Redesigning a nanobody against a STAS/SEC14 domain-containing protein

The target is a STAS/SEC14 domain-containing protein from Rhodospirillales, and the sequence used may be only one domain of it. The binder is a nanobody, a single antibody domain that usually grips its target through three loops, CDR1, CDR2 and CDR3. Structures and binding outcomes alike were computed here, never measured, so whether any of these designs really binds is unknown.

Target sequence: MGISWKIHKAENLVSFSVFGQSSLLETVDALRDLATAPDFRSGMRRLYVCDDDLTAAPGLDSTQGAFVDVLGFQIAKMFDHPATAALVYRRDNTVAADRFANTARVCDEIYARDGKGPMDRKVFEDIEDAVAWLNLPPGFRPL

Starting binder sequence: DVQLVESGGGLVQPGGSLRLSCAASESISSWDFVAWYRQGPGEQRELVAVIRGDSTKKYADSVKGRFTISRDNAKNMVYLLMSNLRPEDTAVYYCNRDILAPWGQGTQVTVSS

Predicted starting complex, target first:
């Protein structure tokens, strides 16, 4: 399985570890489990950490098209606006870069139809920079 | 909270056509998104087609050019028109707008000579 999550209730944060190949339905199952977790709150901020080379699952392009439509819609429905997300991946990870950018664009389109601004998001290569941006203490262990 | 009921499946020969229907229990005019999925024998469920609130349509590569998704807001219906059917299209087909909600019963499509 190429995705897992951890709730940090005190920090109002959900962290995601994203690695290897993950299908749309694996991602959906992880989001379903998260949405039913006792400590989950729709107002939580998000931190995504791509731990290794993230690769596309066979049979459906995970960087554009229908995949990102489904994922973006579900994210926009599941989390409050304004939304905050920190994304950690290596600069040369084009799968991560494209998937997250296009998923965020779908979220922004949905928000705009409701008269709302884009999600508050930032990309980092170093997890400690993301931790600092989220106003978390140095050495915070999100995963 | 919203029920989606799939219908229109059946047995069809290769090269044939079917239209699947997805009946909603509420008005769909404000919906941003509805999708069709399928699950073949021994396979994982896969995304087939999406229709957005602005009527933008997107498809999995395996069905592009053969399948058409559409919606009729007046009837609260979403459709999947399947043409030039192949044996690998054999599956139970599901419609869903909220993947966190329970799946419906689906409708069986069998493509066989």
């Amino acid at each position: 399985m190429g995705i897992s999550w951890k709730i940090h209730k005190a920090e109002n944060l959900v962290s995601f570890s994203v690695f290897g190949q993950s299908s749309l339905l694996e991602t959906v199952d992880a989001l379903r489990d998260l949405a039913t977790a006792p400590d989950f709150r729709s107002g939580m901020r998000r931190l995504y950490v791509c731990d290794d080379d993230l690769t596309a699952a066979p049979g459906l392009d995970s960087t554009q098209g229908a995949f990102v439509d489904v994922l973006g819609f579900q994210i926009a429905k599941m989390f409050d606006h304004p939304a905050t997300a920190a994304l950690v991946y290596r600069r040369d990870n084009t799968v991560a870069a494209d998937r997250f950018a296009n998923t965020a664009r779908v979220c922004d389109e949905i928000y705009a139809r409701d008269g709302k601004g884009p999600m508050d998001r930032k990309v980092f290569e170093d997890i400690e920079d993301a931790v600092a941006w989220l106003n978390l203490p140095p050495g915070f262990r999100p995963l | 909270d919203v029920q989606l009921v799939e219908s229109g499946g059946g047995l069809v020969q290769p090269g044939g056509s079917l239209r699947l229907s997805c009946a909603a229990s509420e008005s769909i005019s404000s919906w941003d998104f509805v999708a069709w999925y399928r699950q073949g024998p021994g396979e994982q469920r896969e995304l087939v087609a999406v229709i957005r609130g602005d009527s933008t349509k997107k498809y999995a590569d395996s069905v592009k050019g053969r399948f058409t998704i559409s919606r009729d807001n007046a009837k609260n219906m979403v459709y999947l028109l399947m043409s030039n059917l192949r044996p690998e299209d054999t599956a139970v087909y599901y419609c869903n707008r909220d993947i966190l909600a329970p799946w419906g019963q689906g409708t069986q499509v069998t493509v066989s000579s």

Residues are numbered sequentially along each chain, not by an antibody scheme. The site lies mostly on target helices. Its middle is nonpolar, with L24, V28, L31, A66, V70 and F73, and charged residues surround it: R32, D69, K77, E109 and R113. In the starting model, CDR3 residues I99 and L100 lay against the nonpolar part, as did F33 in CDR1. D32 in CDR1 paired with the target's R113, while R52 and K58 in CDR2 paired with its acids. The starting design was the first "current lead", and each mutant below was built on the current lead of its moment.

1. For F33T/I99F/L100I, binding to the target was predicted to be far lower. F33 in CDR1 had packed on the target's V70 and F73. In CDR3, I99 had packed on V28, V70 and Q74, and L100 on L31 and R32, both with backbone hydrogen bonds to R32. The mutant's pose could not be modelled confidently, so its new contacts are unknown. One likely factor is T33, whose polar hydroxyl suits V70 and F73 poorly. The current lead stayed the starting design.

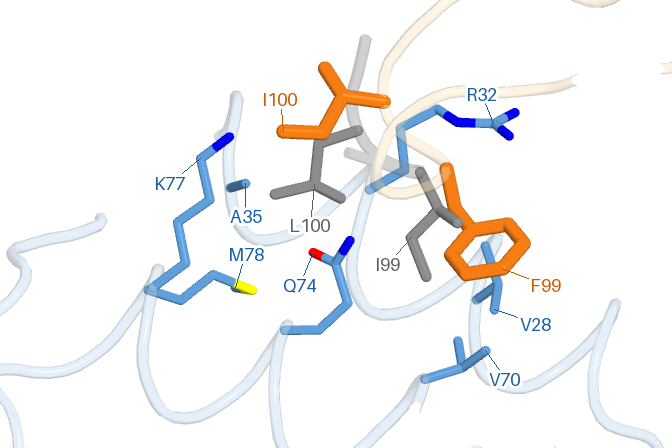
Close-up of the I99F and L100I mutations, with the old side chains in gray, the new ones in orange and target residues including V28, R32, V70 and Q74 in blue. Here and below, any dashes link polar atoms that lie close in one sampled model; the text goes by what most predictions agree on, which may be fewer bonds.

2. R52F/G53Q/I99K was predicted to render the binder far less potent than the current lead at binding the target. R52 in CDR2 had formed salt bridges with the target's D69 and E109, and its neighbor G53 had made only slight contact with R113. I99 had sat against V28 and V70. Again the model gave no trustworthy placement. The positive charge of K99 probably fits poorly beside those nonpolar residues, though the three mutations were not separated. None was kept.

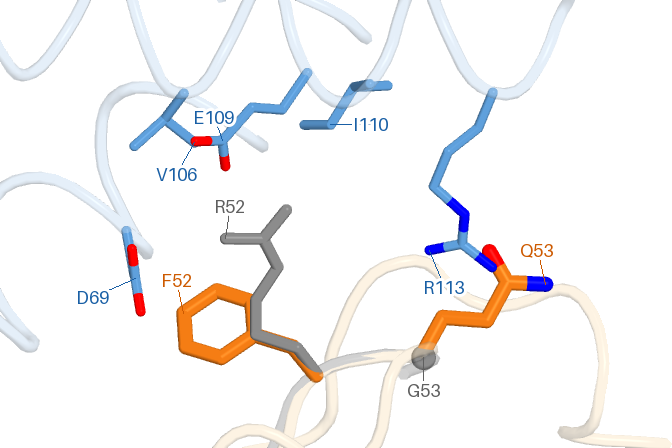
Close-up of the R52F and G53Q mutations, laid onto the earlier design's pose, near target residues D69, V106, E109, I110 and R113.

3. D32Y/G53Q/I99Q in the binder: predicted to leave binding to the target about as it was. D32 had packed on F73 and formed a salt bridge with R113. Y32 instead packed on the target's V106, I110 and R113 and hydrogen-bonded to E109, while Q53 gained a hydrogen bond to R113. Q99 kept the packing on V28 and V70 and the backbone hydrogen bond to R32, but lost Q74. The new polar contacts may have roughly offset the lost salt bridge. With no predicted gain, the current lead was unchanged.

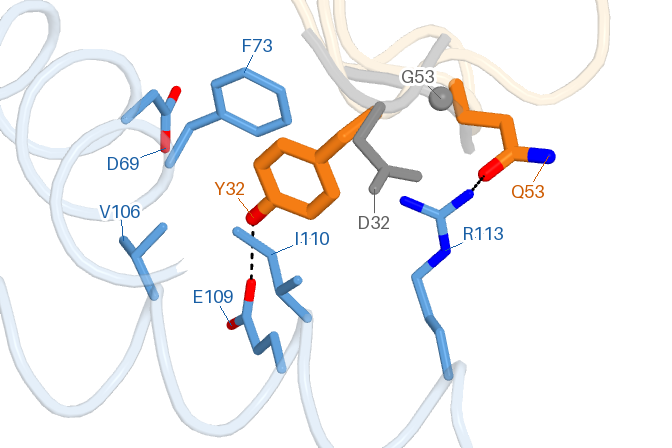
Close-up of the D32Y and G53Q mutations near target residues D69, F73, V106, E109, I110 and R113.

4. For V50P/D54R, binding to the target was predicted to be far lower. Both positions are in CDR2. V50 had packed on the target's A66, and D54 had sat near R113 with only slight contact. No reliable pose emerged for either replacement. R54 would bring a positive charge toward the positive R113, a plausible source of repulsion, but V50P may have contributed as well. Both were dropped.

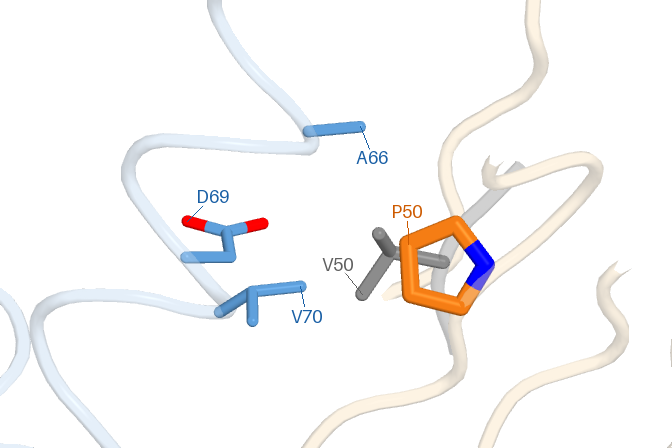
Close-up of the V50P mutation near target residues A66, D69 and V70.

5. F33L/R52F was predicted to render the binder less potent than the current lead at binding the target, a plain loss rather than a large one. F33 had packed on V70 and F73, and R52 had held its salt bridges with D69 and E109. The mutant's contacts could not be resolved. L33 is still nonpolar, so polarity does not explain the result, and the contacts do not show which mutation was responsible. The starting design remained the current lead.

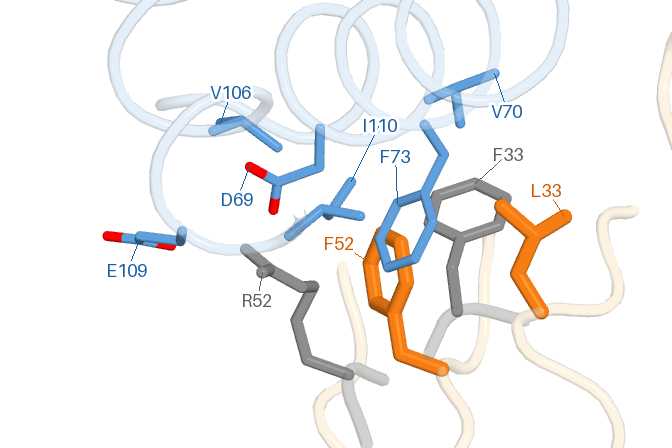
Close-up of the F33L and R52F mutations near target residues D69, V70, F73, V106, E109 and I110.

6. D32P/R52V/D54E in the binder: predicted to strengthen binding to the target. This was notable because D32 gave up its salt bridge with R113, and R52 gave up those with D69 and E109. P32 still packed on F73, V52 packed on F73 and V106, and E54 had no steady target contact. The whole pose shifted, with framework residue Y37 now reaching L24 and V50 reaching V70. A compact nonpolar side chain at 52 probably suits F73 and V106, although the shift prevents assigning the gain to any one mutation. All three were carried forward in a new current lead.

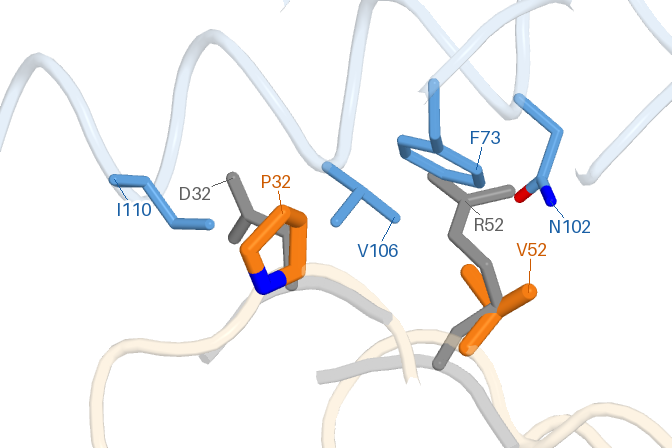
Close-up of the D32P and R52V mutations, with the old binder laid onto the new pose, near target residues F73, N102, V106 and I110.

7. For S29F/F33V, binding to the target was predicted to be higher. Both positions are in CDR1. S29 had made only slight contact with the target's R113, whereas F29 packed on it and its backbone hydrogen-bonded to it. V33 kept the packing on F73 but lost V70. Elsewhere, V52 gained contact with D69 and I99 with L24. The larger side chain at 29 probably covers more of R113, but the two mutations were not tested apart. Both joined the current lead.

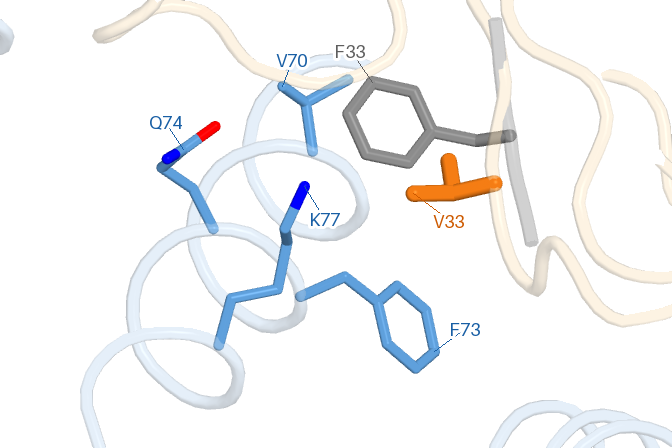
Close-up of the F33V mutation near target residues V70, F73, Q74 and K77.

8. K58F/L100I was predicted to render the binder far less potent than the current lead at binding the target. K58 in CDR2 had packed on A66 and D69 and formed a salt bridge with D69. F58 packed on L60 and A66 instead. I100 kept L31 and the backbone hydrogen bond to R32, though it exchanged V28 for packing on R32. Losing the positive charge opposite D69 is a reasonable suspect, but L100I could also have contributed. Neither was carried forward.

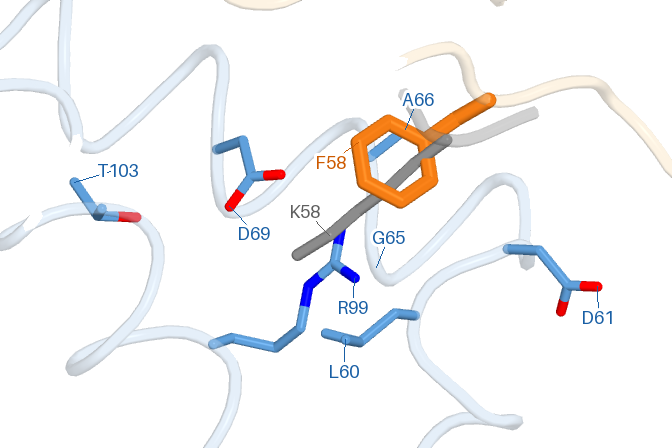
Close-up of the K58F mutation near target residues including L60, G65, A66 and D69.

9. F29S/E54D/L100N in the binder: predicted to weaken binding to the target greatly. The first two mutations restored starting residues. In the current lead, F29 packed on R113, E54 formed a salt bridge with R113, and L100 packed on V28 and L31. The mutant's own contacts were too uncertain to read. N100 would place a polar amide beside V28 and L31, which may be unfavorable. With three mutations together, the blame cannot be divided, and the current lead was kept.

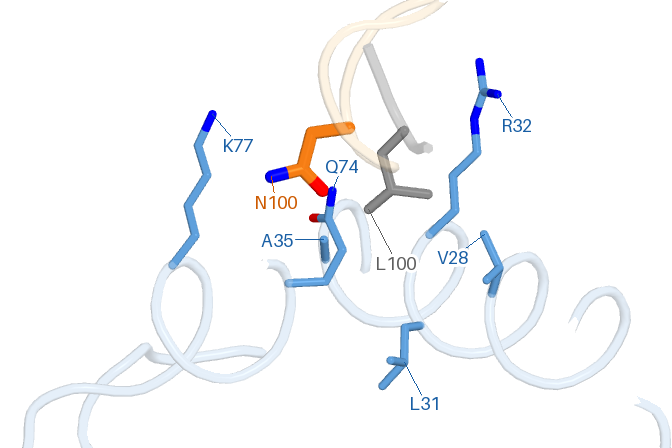
Close-up of the L100N mutation near target residues V28, L31, R32, A35, Q74 and K77.

10. For F29I/D98K, binding to the target was predicted to be far lower. F29 had packed on R113. D98 in CDR3 had formed a hydrogen bond to the target's Q74 and a salt bridge with K77. The replacements had no dependable pose. K98 would put a positive charge where a negative one had faced K77, so repulsion is a likely part of the loss, with the effect of F29I left open. Neither mutation was kept.

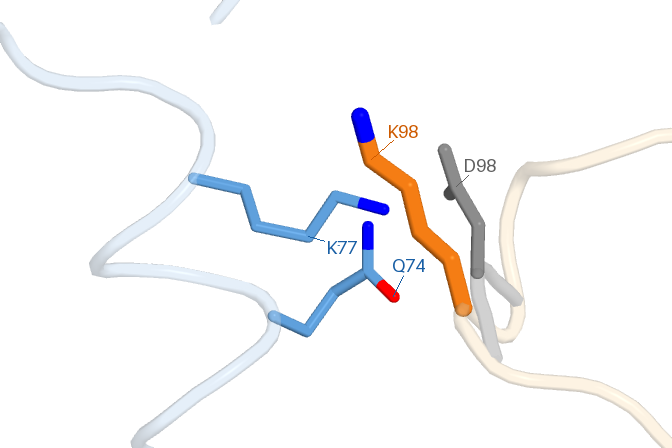
Close-up of the D98K mutation, laid onto the earlier design's pose, near target residues Q74 and K77.

11. F29H/L100K was predicted to render the binder far less potent than the current lead at binding the target. L100 had packed on V28 and L31, with its backbone hydrogen-bonded to R32. The model was again too unsure to show what replaced these contacts or F29's packing on R113. A charged lysine probably suits the nonpolar V28 and L31 poorly. H29 might also have contributed, and both mutations were discarded.

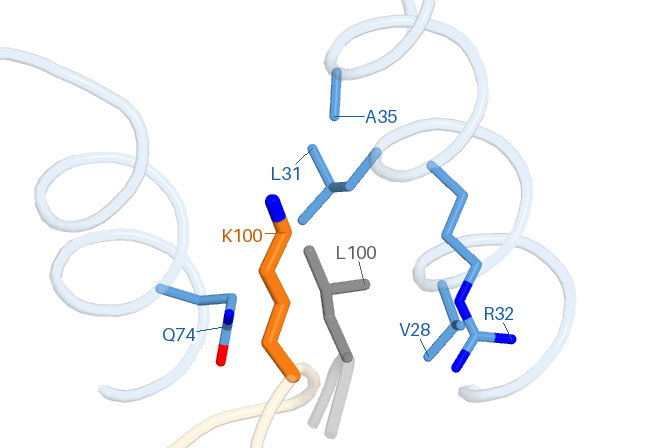
Close-up of the L100K mutation, laid onto the earlier design's pose, near target residues V28, L31, R32, A35 and Q74.

12. W31Y/G53T/D98G in the binder: predicted to weaken binding to the target greatly. W31 in CDR1 and G53 in CDR2 had made only slight contacts, W31 with I110 and G53 with V106 and I110. D98 had the larger role, with its hydrogen bond to Q74 and salt bridge with K77. The new contacts could not be placed with confidence. Glycine has no charged side chain to pair with K77, which may account for part of the loss. The current lead stood.

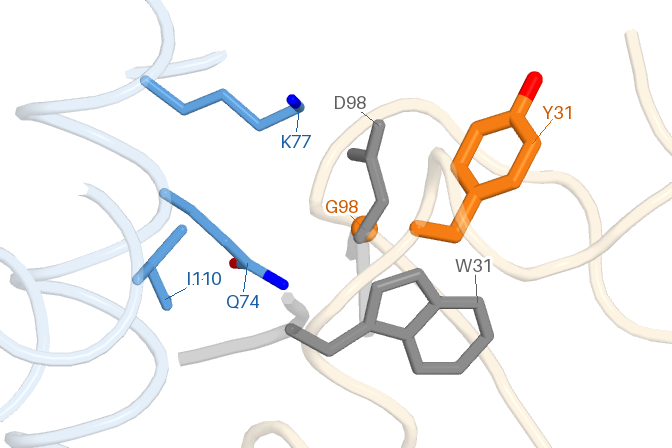
Close-up of the W31Y and D98G mutations near target residues Q74, K77 and I110.

13. For S30Y/E54M/L100Y, binding to the target was predicted to be far lower. S30 in CDR1 had packed on the target's D114, E54 had paired with R113, and L100 had packed on V28 and L31. No settled pose was available for the mutant. M54 has no negative charge to pair with R113, a likely cost, but the two added tyrosines could matter as much. None was carried forward.

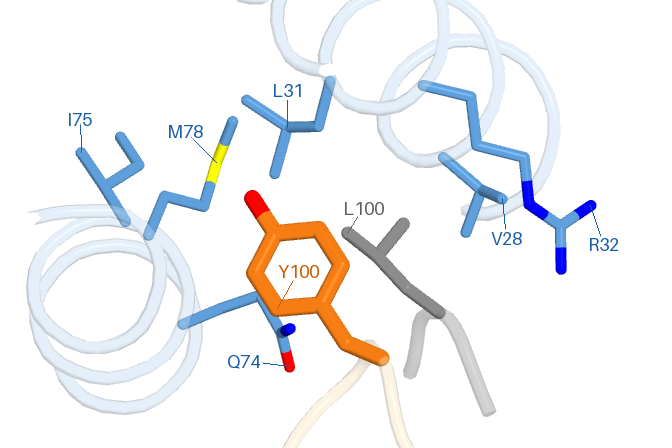
Close-up of the L100Y mutation, laid onto the earlier design's pose, near target residues V28, L31, R32, Q74, I75 and M78.

14. G53L/Y59F/I99L was predicted to render the binder more potent than the current lead at binding the target. G53 had barely met the target, whereas L53 packed on V106, E109 and I110. L99 kept L24, V28 and Q74, including the backbone hydrogen bond to Q74, and added V70. F59 still made only slight contacts. There were losses too: L100 gave up V28 and its backbone hydrogen bond to R32. The added nonpolar surface at 53 probably helped against V106 and I110, though the mutations were not separated. All three entered the current lead.

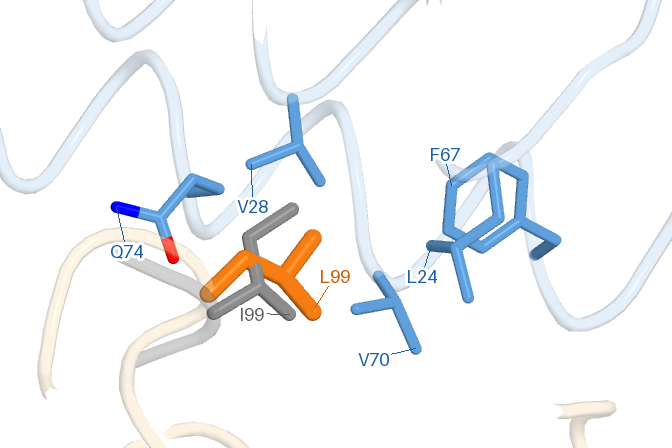
Close-up of the I99L mutation near target residues L24, V28, F67, V70 and Q74.

15. P32I/R97K/L100E in the binder: predicted to weaken binding to the target greatly. P32 had packed on F73 and I110, and L100 on L31 and R32. R97 in CDR3 lay near the target's K77, which has the same charge, and lysine would not change that. The mutant's pose was not reliable. E100 could in principle attract R32, so charge matching alone does not explain the loss; a charged group beside L31 may be the cost. The current lead was left as it stood.

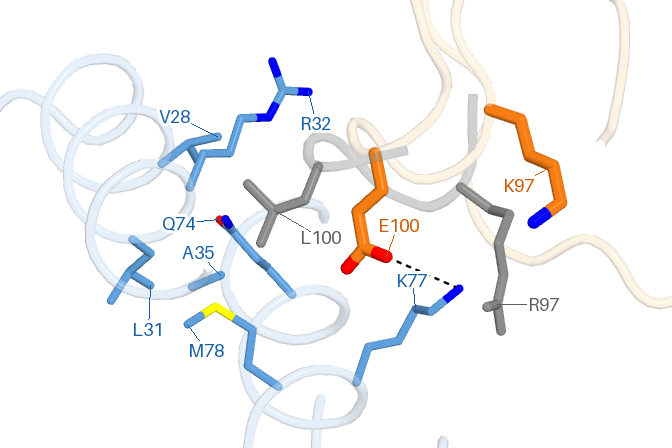
Close-up of the R97K and L100E mutations near target residues including V28, L31, R32, Q74 and K77.

The best design overall was therefore the mutant from paragraph 14, predicted to bind far better than the start. It carries S29F, D32P, F33V, R52V, G53L, D54E, Y59F and I99L.

Final binder sequence: DVQLVESGGGLVQPGGSLRLSCAASESIFSWPVVAWYRQGPGEQRELVAVIVLESTKKFADSVKGRFTISRDNAKNMVYLLMSNLRPEDTAVYYCNRDLLAPWGQGTQVTVSS

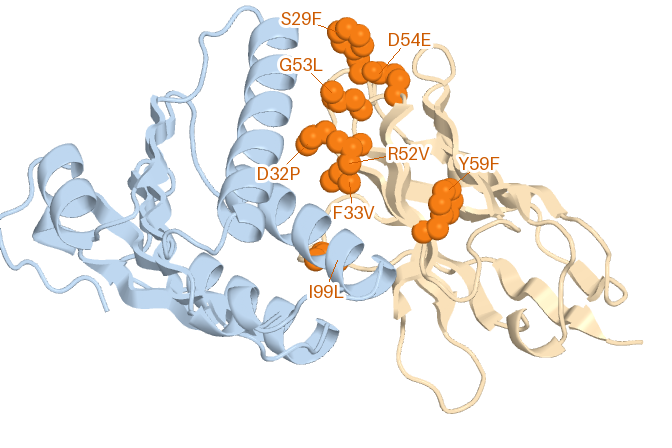
The whole final complex, with the target in pale blue, the binder in pale orange and the side chains that differ from the start as orange spheres.

What does this target want from a binder? The predictions favor a nonpolar center with well-placed charges around it. Every mutant combined mutations, so these lessons are leanings, not proofs.

In CDR3, they favor leucine at 99, against the target's L24, V28 and V70. Glutamine there was tolerated in one mixed mutant, while lysine and phenylalanine appeared only in large losses. Leucine at 100, against L31 and R32, looks best left alone: isoleucine, asparagine, lysine, tyrosine and glutamate all came with large losses, though never by themselves.

In CDR1 and CDR2, compact nonpolar residues are favored near F73 and V106: proline at 32, valine at 33 and valine at 52. Leucine at 53 adds contact with V106 and I110. Phenylalanine at 29 covers R113.

For charge, the predictions favor keeping glutamate at 54 facing R113, lysine at 58 facing D69 and aspartate at 98 near Q74 and K77. What to avoid is a positive charge at 54 or 98, where the target is already positive, and polar or charged side chains at 100. Yet salt bridges are not sacred: the lead improved after losing those of D32 and R52, so a charge pair is worth weighing against the nonpolar contact that could replace it.